# Tuning a nanobody against a DUF6036 domain-containing protein

The target is a DUF6036 domain-containing protein from Actinomycetota. All structures and effects on binding described here come from computation, not from experiment.

Target sequence: MSDGRDLTLSREQIIALLSELGRELDARGVRAQLFVVGGAAMALAYNMRRTTADVDGVFEPKAVVYEAARRVAARHSGLADDWLNDGVKGLLPPGNDREAKVILDVPGVTVSVPSPRYLLALKVQAARIDRDQDDIMFLAREAGAETADDVLAIAEQVIGSSRLLPKAQFLVQEMFAEPGHGGDGRDR

Starting nanobody: QVQLVESGGGMVQPGGSLRLSCAASGFTFNIVAMSWVRRAPGKGPEWVSTIAGDGRLTSYADSVKGRFTISRDNAKNTLYLQMNSLKPEDTALYYCTALIFYEDSGTIRVYTYWGQGTQVTVSS

Here is the predicted structure of the unmutated complex.
Amino acid sequence: MSDGRDLTLSREQIIALLSELGRELDARGVRAQLFVVGGAAMALAYNMRRTTADVDGVFEPKAVVYEAARRVAARHSGLADDWLNDGVKGLLPPGNDREAKVILDVPGVTVSVPSPRYLLALKVQAARIDRDQDDIMFLAREAGAETADDVLAIAEQVIGSSRLLPKAQFLVQEMFAEPGHGGDGRDR
Amino acid sequence: QVQLVESGGGMVQPGGSLRLSCAASGFTFNIVAMSWVRRAPGKGPEWVSTIAGDGRLTSYADSVKGRFTISRDNAKNTLYLQMNSLKPEDTALYYCTALIFYEDSGTIRVYTYWGQGTQVTVSS
């Protein structure tokens, strides 16, 4: 029998779980704001076939949302207790994504997702190319980035030079490299 | 048009069993979370059970856990509720509901659709 780690969530399942969370919060007279990132944001807004193991984000009021999320998990035998978590909060740049959009607005909860350029920058910062390459390529297209330099410029603008580490820069450059074009900058 | 038609209700003695069905049409059934909600005489609606579109996640109210089983047949667009060990307090009008979402200018809107209900009466 698989445990909750084997379960991946589709777009539709994420929406249903967030709506259930909203009912928990609404019953307490609470209206929460969720800013969802990662694979769940991809599934909700950008790559709708994308699945994910959990819903990562930041949310307020934090304690009440965590409590409601645990109650949701307790009702679903295959769902991990930490299906909604804020493990990414330390990776977020200061300030808000002014281009974030509300993707879901139900009783008890409003859910926003980042703009394509903001989410692209977060994926680049994480430097997990072997895990996120498809997401990065998709988001680059959505943000109008055609080259590695375009992607790195967006990342720098969103997260700043100090958070855009050399490892991430190198991996993005490799991702966009083509065998037949690798030598174009030679003699320059 | 969304249509939800419940059936399988009836009278049964305490300890008995019933199986409710809900025939669904007008939407893509296999991606829609479905629920059973009941309304006992003189009371407001009480959520009973929910099943995810692919059937992999189920949830139950504490009052029915262990006695009721929700299931779906996505090939037949049909939702089921197997009710065992029925008690007089299970007497209610049972509704099939569908949590359907639409996109409107990049925002997901979520609506709950209800059938007309099927009566379950548990009495000696």

Residues are numbered sequentially along each chain, not by an antibody scheme.

The starting design sits across a target helix and a neighbouring strand. On the helix, binder I31 in CDR1 touches target E12, and binder D54 in CDR2 hydrogen-bonds to target Q13. From CDR3, L99 meets target A16, F101 covers target E12 and I15, and E103 forms a salt bridge with target R11.

Further along CDR3, I108 lies against target I15, I103 and L104 and pairs its backbone with that of I103, while V110 rests on target V106. Elsewhere, binder L57 contacts target L7, binder S59 meets target R75 and H76, and framework W47 also leans on R75.

Each candidate is built from and compared with the incumbent, the best design so far.

## 1. V110P

Under the V110P substitution, interaction with the target is predicted to be strongly disfavoured. The valine rests against target V106, whereas the proline candidate cannot be placed reliably on the target. Proline restricts the backbone and lacks an amide hydrogen, so it may distort the stretch of CDR3 that follows the target strand.

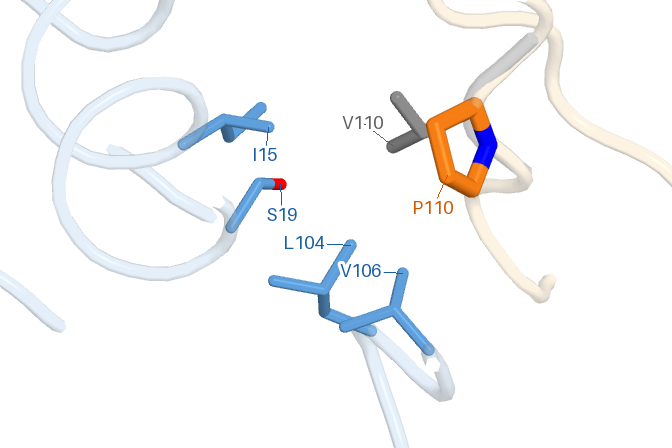
V110P is shown with the old side chain in gray, the new one in orange, and target I15, S19, L104 and V106 in blue. The close-ups each come from a single predicted structure, whose polar contacts are dashed; a bond that most other predictions lack is treated as absent in the text.

## 2. L57K

Predicted binding after L57K is greatly reduced. Binder L57 makes a hydrophobic contact with target L7, and with lysine no dependable binding mode emerges. A plausible reason is the cost of bringing a charge against a nonpolar patch.

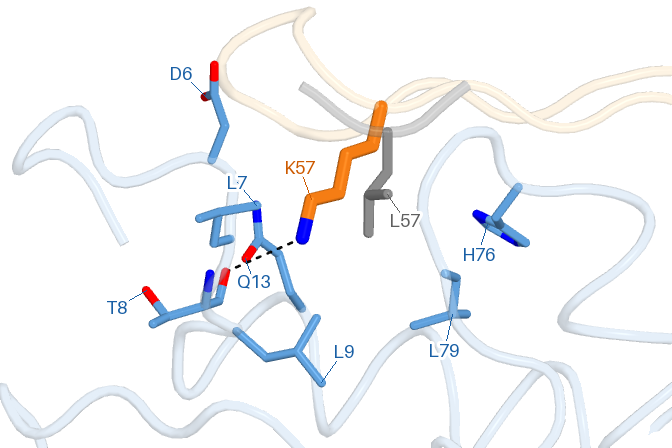
L57K is shown near target L7, L9, Q13, H76 and L79.

## 3. T107I

The sequence containing T107I is modelled to bind more tightly, and it becomes the incumbent. The threonine in CDR3 only grazes target V102 and I103, and isoleucine adds an equally light touch on target D105. Such faint contacts explain little, although a more hydrophobic, still beta-branched side chain may suit a position beside a strand.

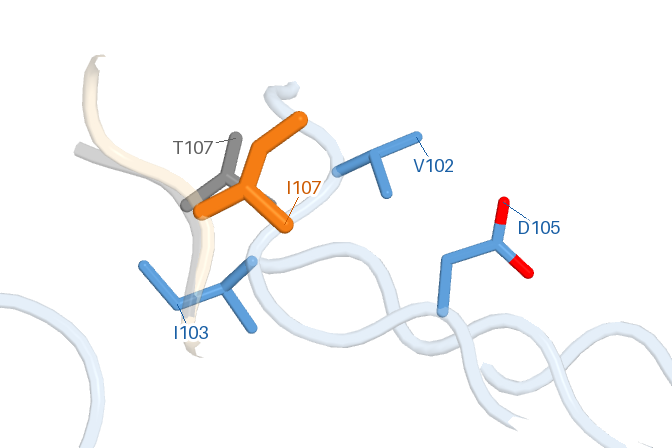
T107I is shown beside target V102, I103 and D105.

## 4. L57D

Introduced into the binder, L57D gives a predicted affinity that is severely compromised. Leucine lies against target L7, but the aspartate candidate finds no convincing placement. Both charges have now fared badly here, which suggests a need for nonpolar packing.

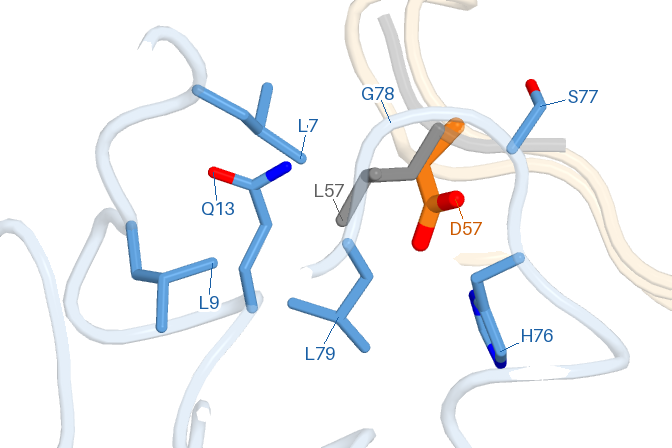
L57D is shown with target L7, L9, Q13 and the loop from H76 to L79.

## 5. D54L

With D54L installed, the nanobody is expected to be an inferior binder. The aspartate hydrogen-bonds to target Q13, while leucine makes no lasting contact, and binder I31 also loses touch with target E12. The substitution appears to give up a polar interaction without gaining any packing.

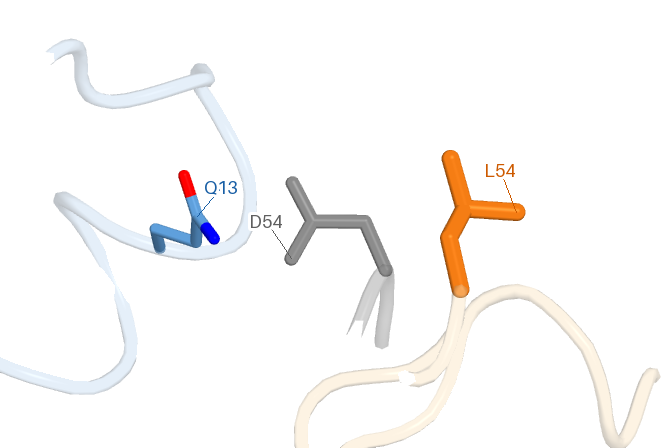
D54L is shown next to target Q13.

## 6. A52L

For A52L, computed affinity goes up, and the substitution joins T107I in the incumbent. Alanine at this CDR2 position reaches only target Q13. Leucine keeps that contact and extends to target L17, one helical turn along, probably burying nonpolar surface that a methyl group leaves uncovered.

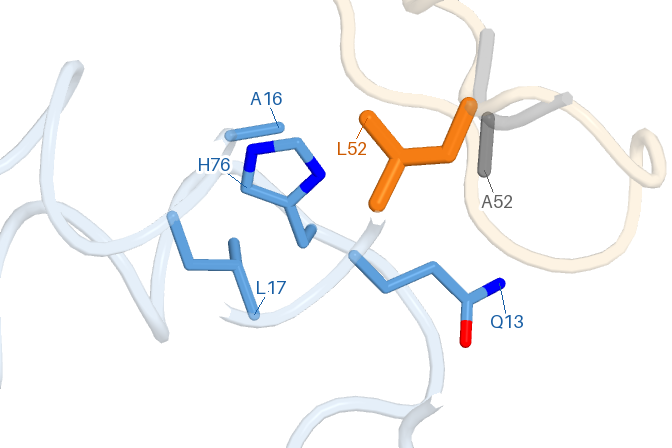
A52L is shown with target Q13, A16, L17 and H76.

## 7. V110I

Under V110I, interaction with the target is predicted to be disfavoured, so valine stays. Isoleucine touches target I15 and L104 but gives up valine's contact with target V106. In this sequence context, the new contacts apparently do not repay the lost one.

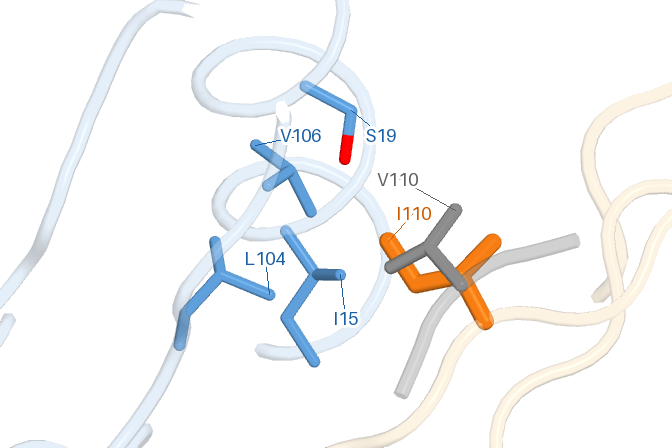
V110I is shown among target I15, S19, L104 and V106.

## 8. L57N, S59L and V110K

Modelled binding after L57N, S59L and V110K is sharply reduced. The original residues contact target L7, the R75 and H76 pair, and V106, respectively, and the candidate has no trustworthy bound arrangement. Putting polar or charged groups at hydrophobic contacts is a likely cause, but the effect cannot be assigned to any one substitution.

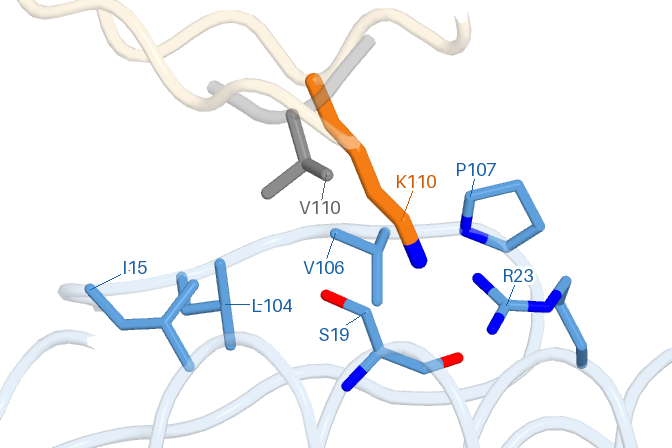
V110K is shown with the candidate laid onto the earlier design's pose, near target I15, S19, R23, L104 and V106.

## 9. L57D

The sequence containing L57D, this time alongside A52L, is predicted to bind far more loosely. Once again, leucine's contact with target L7 gives way to a complex that cannot be modelled with confidence. The extra packing at binder position 52 does not seem to compensate.

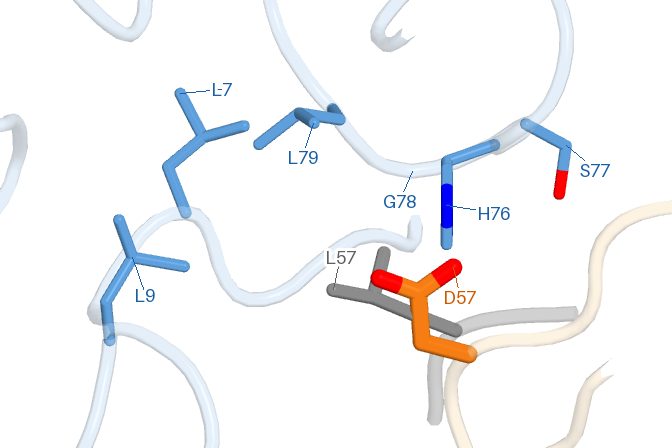
L57D is shown near target L7, L9, H76 and L79.

## 10. G53D, F101P and V110I

Introduced together, G53D, F101P and V110I improve the predicted affinity, and all three enter the incumbent. Binder G53 has no stable contact, whereas aspartate lies against target Q13 and hydrogen-bonds to it, despite the like charge of target E12 nearby. Binder P101 keeps phenylalanine's contact with target I15 but not with E12. Binder I110 reaches target I15 while retaining V106.

The surroundings shift too. Binder L52 gains target A16 as binder L99 loses it, and binder I107 settles onto target V102 and L104.

V110I alone was unfavourable in candidate 7, where it lost target V106. Its companions may let it sit differently, or may simply outweigh its cost, so the credit belongs to the combination.

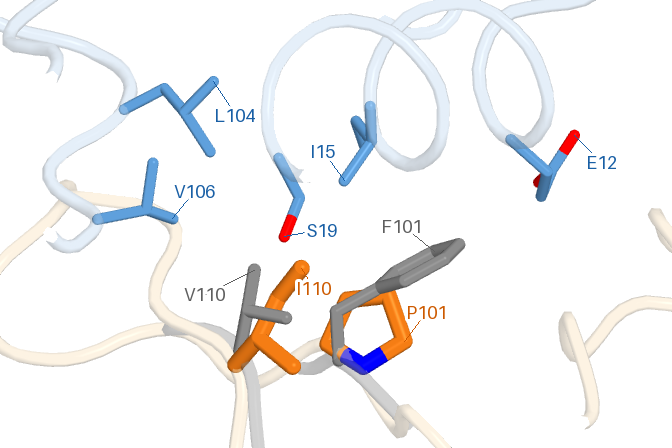
V110I and F101P are shown with target E12, I15, S19, L104 and V106.

## 11. L52S

With L52S installed, the nanobody is expected to be a far poorer binder. Leucine spans target Q13, A16 and L17, while serine merely brushes Q13, and binder P101 also comes away from target I15. Leucine has now outperformed both alanine and serine, suggesting that this face of the helix rewards hydrophobic reach.

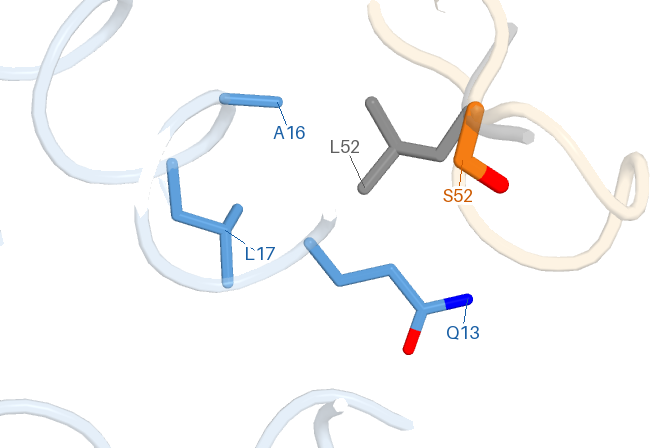
L52S is shown beside target Q13, A16 and L17.

## 12. G106L

For G106L, computed affinity drops steeply. Glycine and leucine both just skim target V102 and I103, so the direct contacts do not explain the drop. Elsewhere, the incumbent's salt bridge from binder R109 to target D105 disappears, and binder P101 and I110 both lose target I15. Glycine may allow a CDR3 conformation that leucine cannot easily adopt.

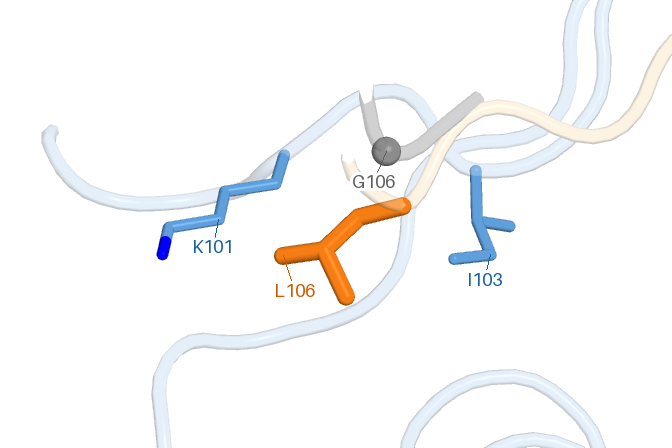
G106L is shown near target K101 and I103.

## 13. S59V

Under S59V, interaction with the target is predicted to be heavily disfavoured. Valine touches target R75 and H76 just as serine does. However, binder W47 loses target R75, binder T58 loses its backbone hydrogen bond to target H76, and binder P101 loses target I15. The branched side chain may hold the surfaces apart, preserving its own contacts at the expense of others.

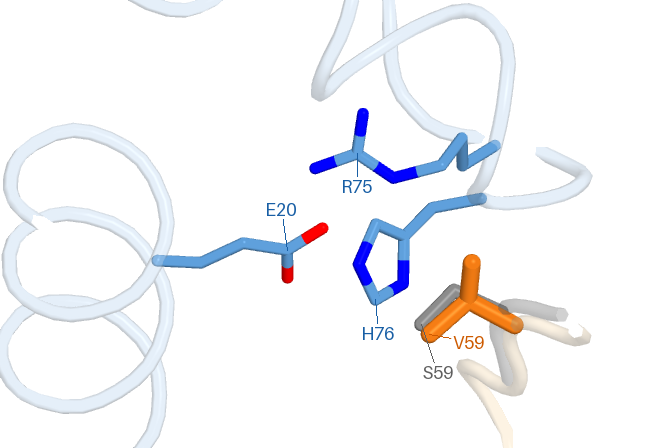
S59V is shown with target E20, R75 and H76.

## 14. R56S

Predicted binding after R56S is reduced. The arginine has no persistent target contact, while serine hydrogen-bonds to target Q13 and binder T58 gains a backbone pairing with target S77. Meanwhile, binder I110 loses target I15. That packing may be worth more than the new hydrogen bonds, though the contacts do not settle the question.

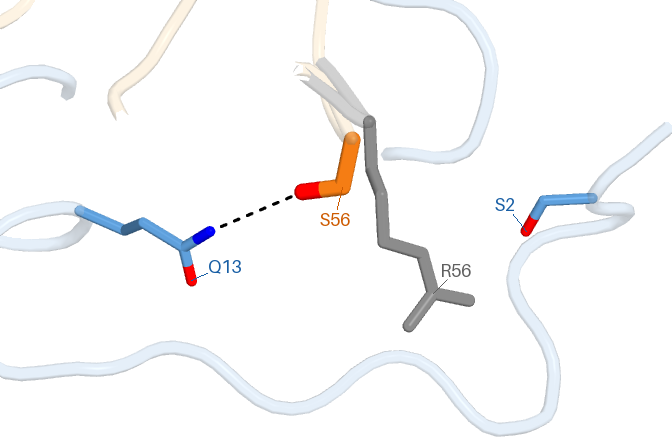
R56S is shown near target S2 and Q13.

## 15. D54P, L57F and P101S

The sequence containing D54P, L57F and P101S is modelled to bind much more loosely. Binder P54 loses the aspartate's hydrogen bond to target Q13. Binder F57 trades leucine's packing against target L7 and H76 for L9, Q13, G78 and L79, with backbone hydrogen bonds to target H76 and S77. Binder S101 keeps target I15 and hydrogen-bonds to target E12.

Nearby, binder L52 exchanges target A16 for H76, and binder T58 shifts its backbone bond from target H76 to S77. Binder I31 now touches target E12, while binder D53 no longer sits close to that charge. The many new contacts do not account for the outcome. Strain in a rearranged CDR2 is possible, but no single substitution can be blamed.

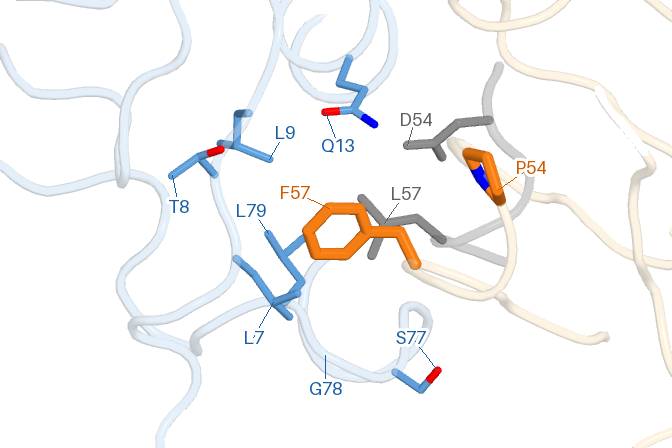
L57F and D54P are shown with target L7, L9, Q13, S77, G78 and L79.

## The final design

The best design is candidate 10, which carries A52L, G53D, F101P, T107I and V110I. Its predicted binding is far better than that of the starting nanobody, and its interface is modelled with confidence.

Final sequence: QVQLVESGGGMVQPGGSLRLSCAASGFTFNIVAMSWVRRAPGKGPEWVSTILDDGRLTSYADSVKGRFTISRDNAKNTLYLQMNSLKPEDTALYYCTALIPYEDSGIIRIYTYWGQGTQVTVSS

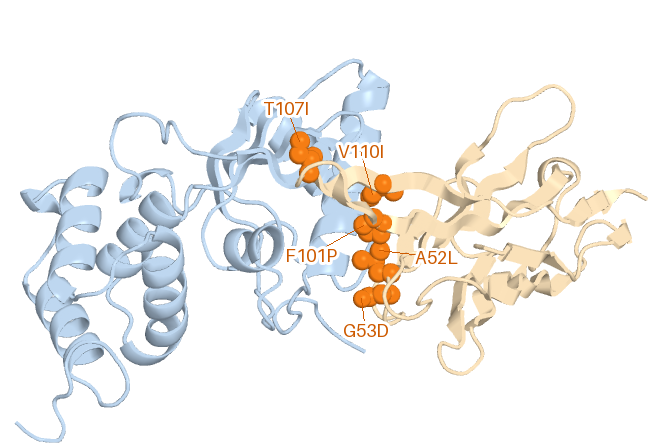
The final complex is shown with the target in pale blue, the binder in pale orange, and side chains that differ from the start as orange spheres.

## What this target wants from a binder

On the target helix, the predictions favour a leucine-sized hydrophobe at binder position 52, covering target Q13, A16 and L17. Beside it, binder D53 and D54 supply hydrogen bonds to target Q13.

Along the target strand, they favour beta-branched hydrophobes at binder positions 107, 108 and 110, supported by the backbone pairing of I108 and a salt bridge from binder R109 to target D105. Binder P101, I108 and I110 converge on target I15. Binder D53, P101 and I110 are supported only as a set.

Near target L7, R75 and H76, the predictions favour keeping the binder's nonpolar L57 and small S59, with W47 and the T58 backbone in contact.

In the binder, they argue against charge at 57, proline at 110, small side chains at 52, leucine in place of D54 or G106, valine at 59 and serine at 56. Even residues that make little or no contact, such as binder G106 and R56, appear worth keeping.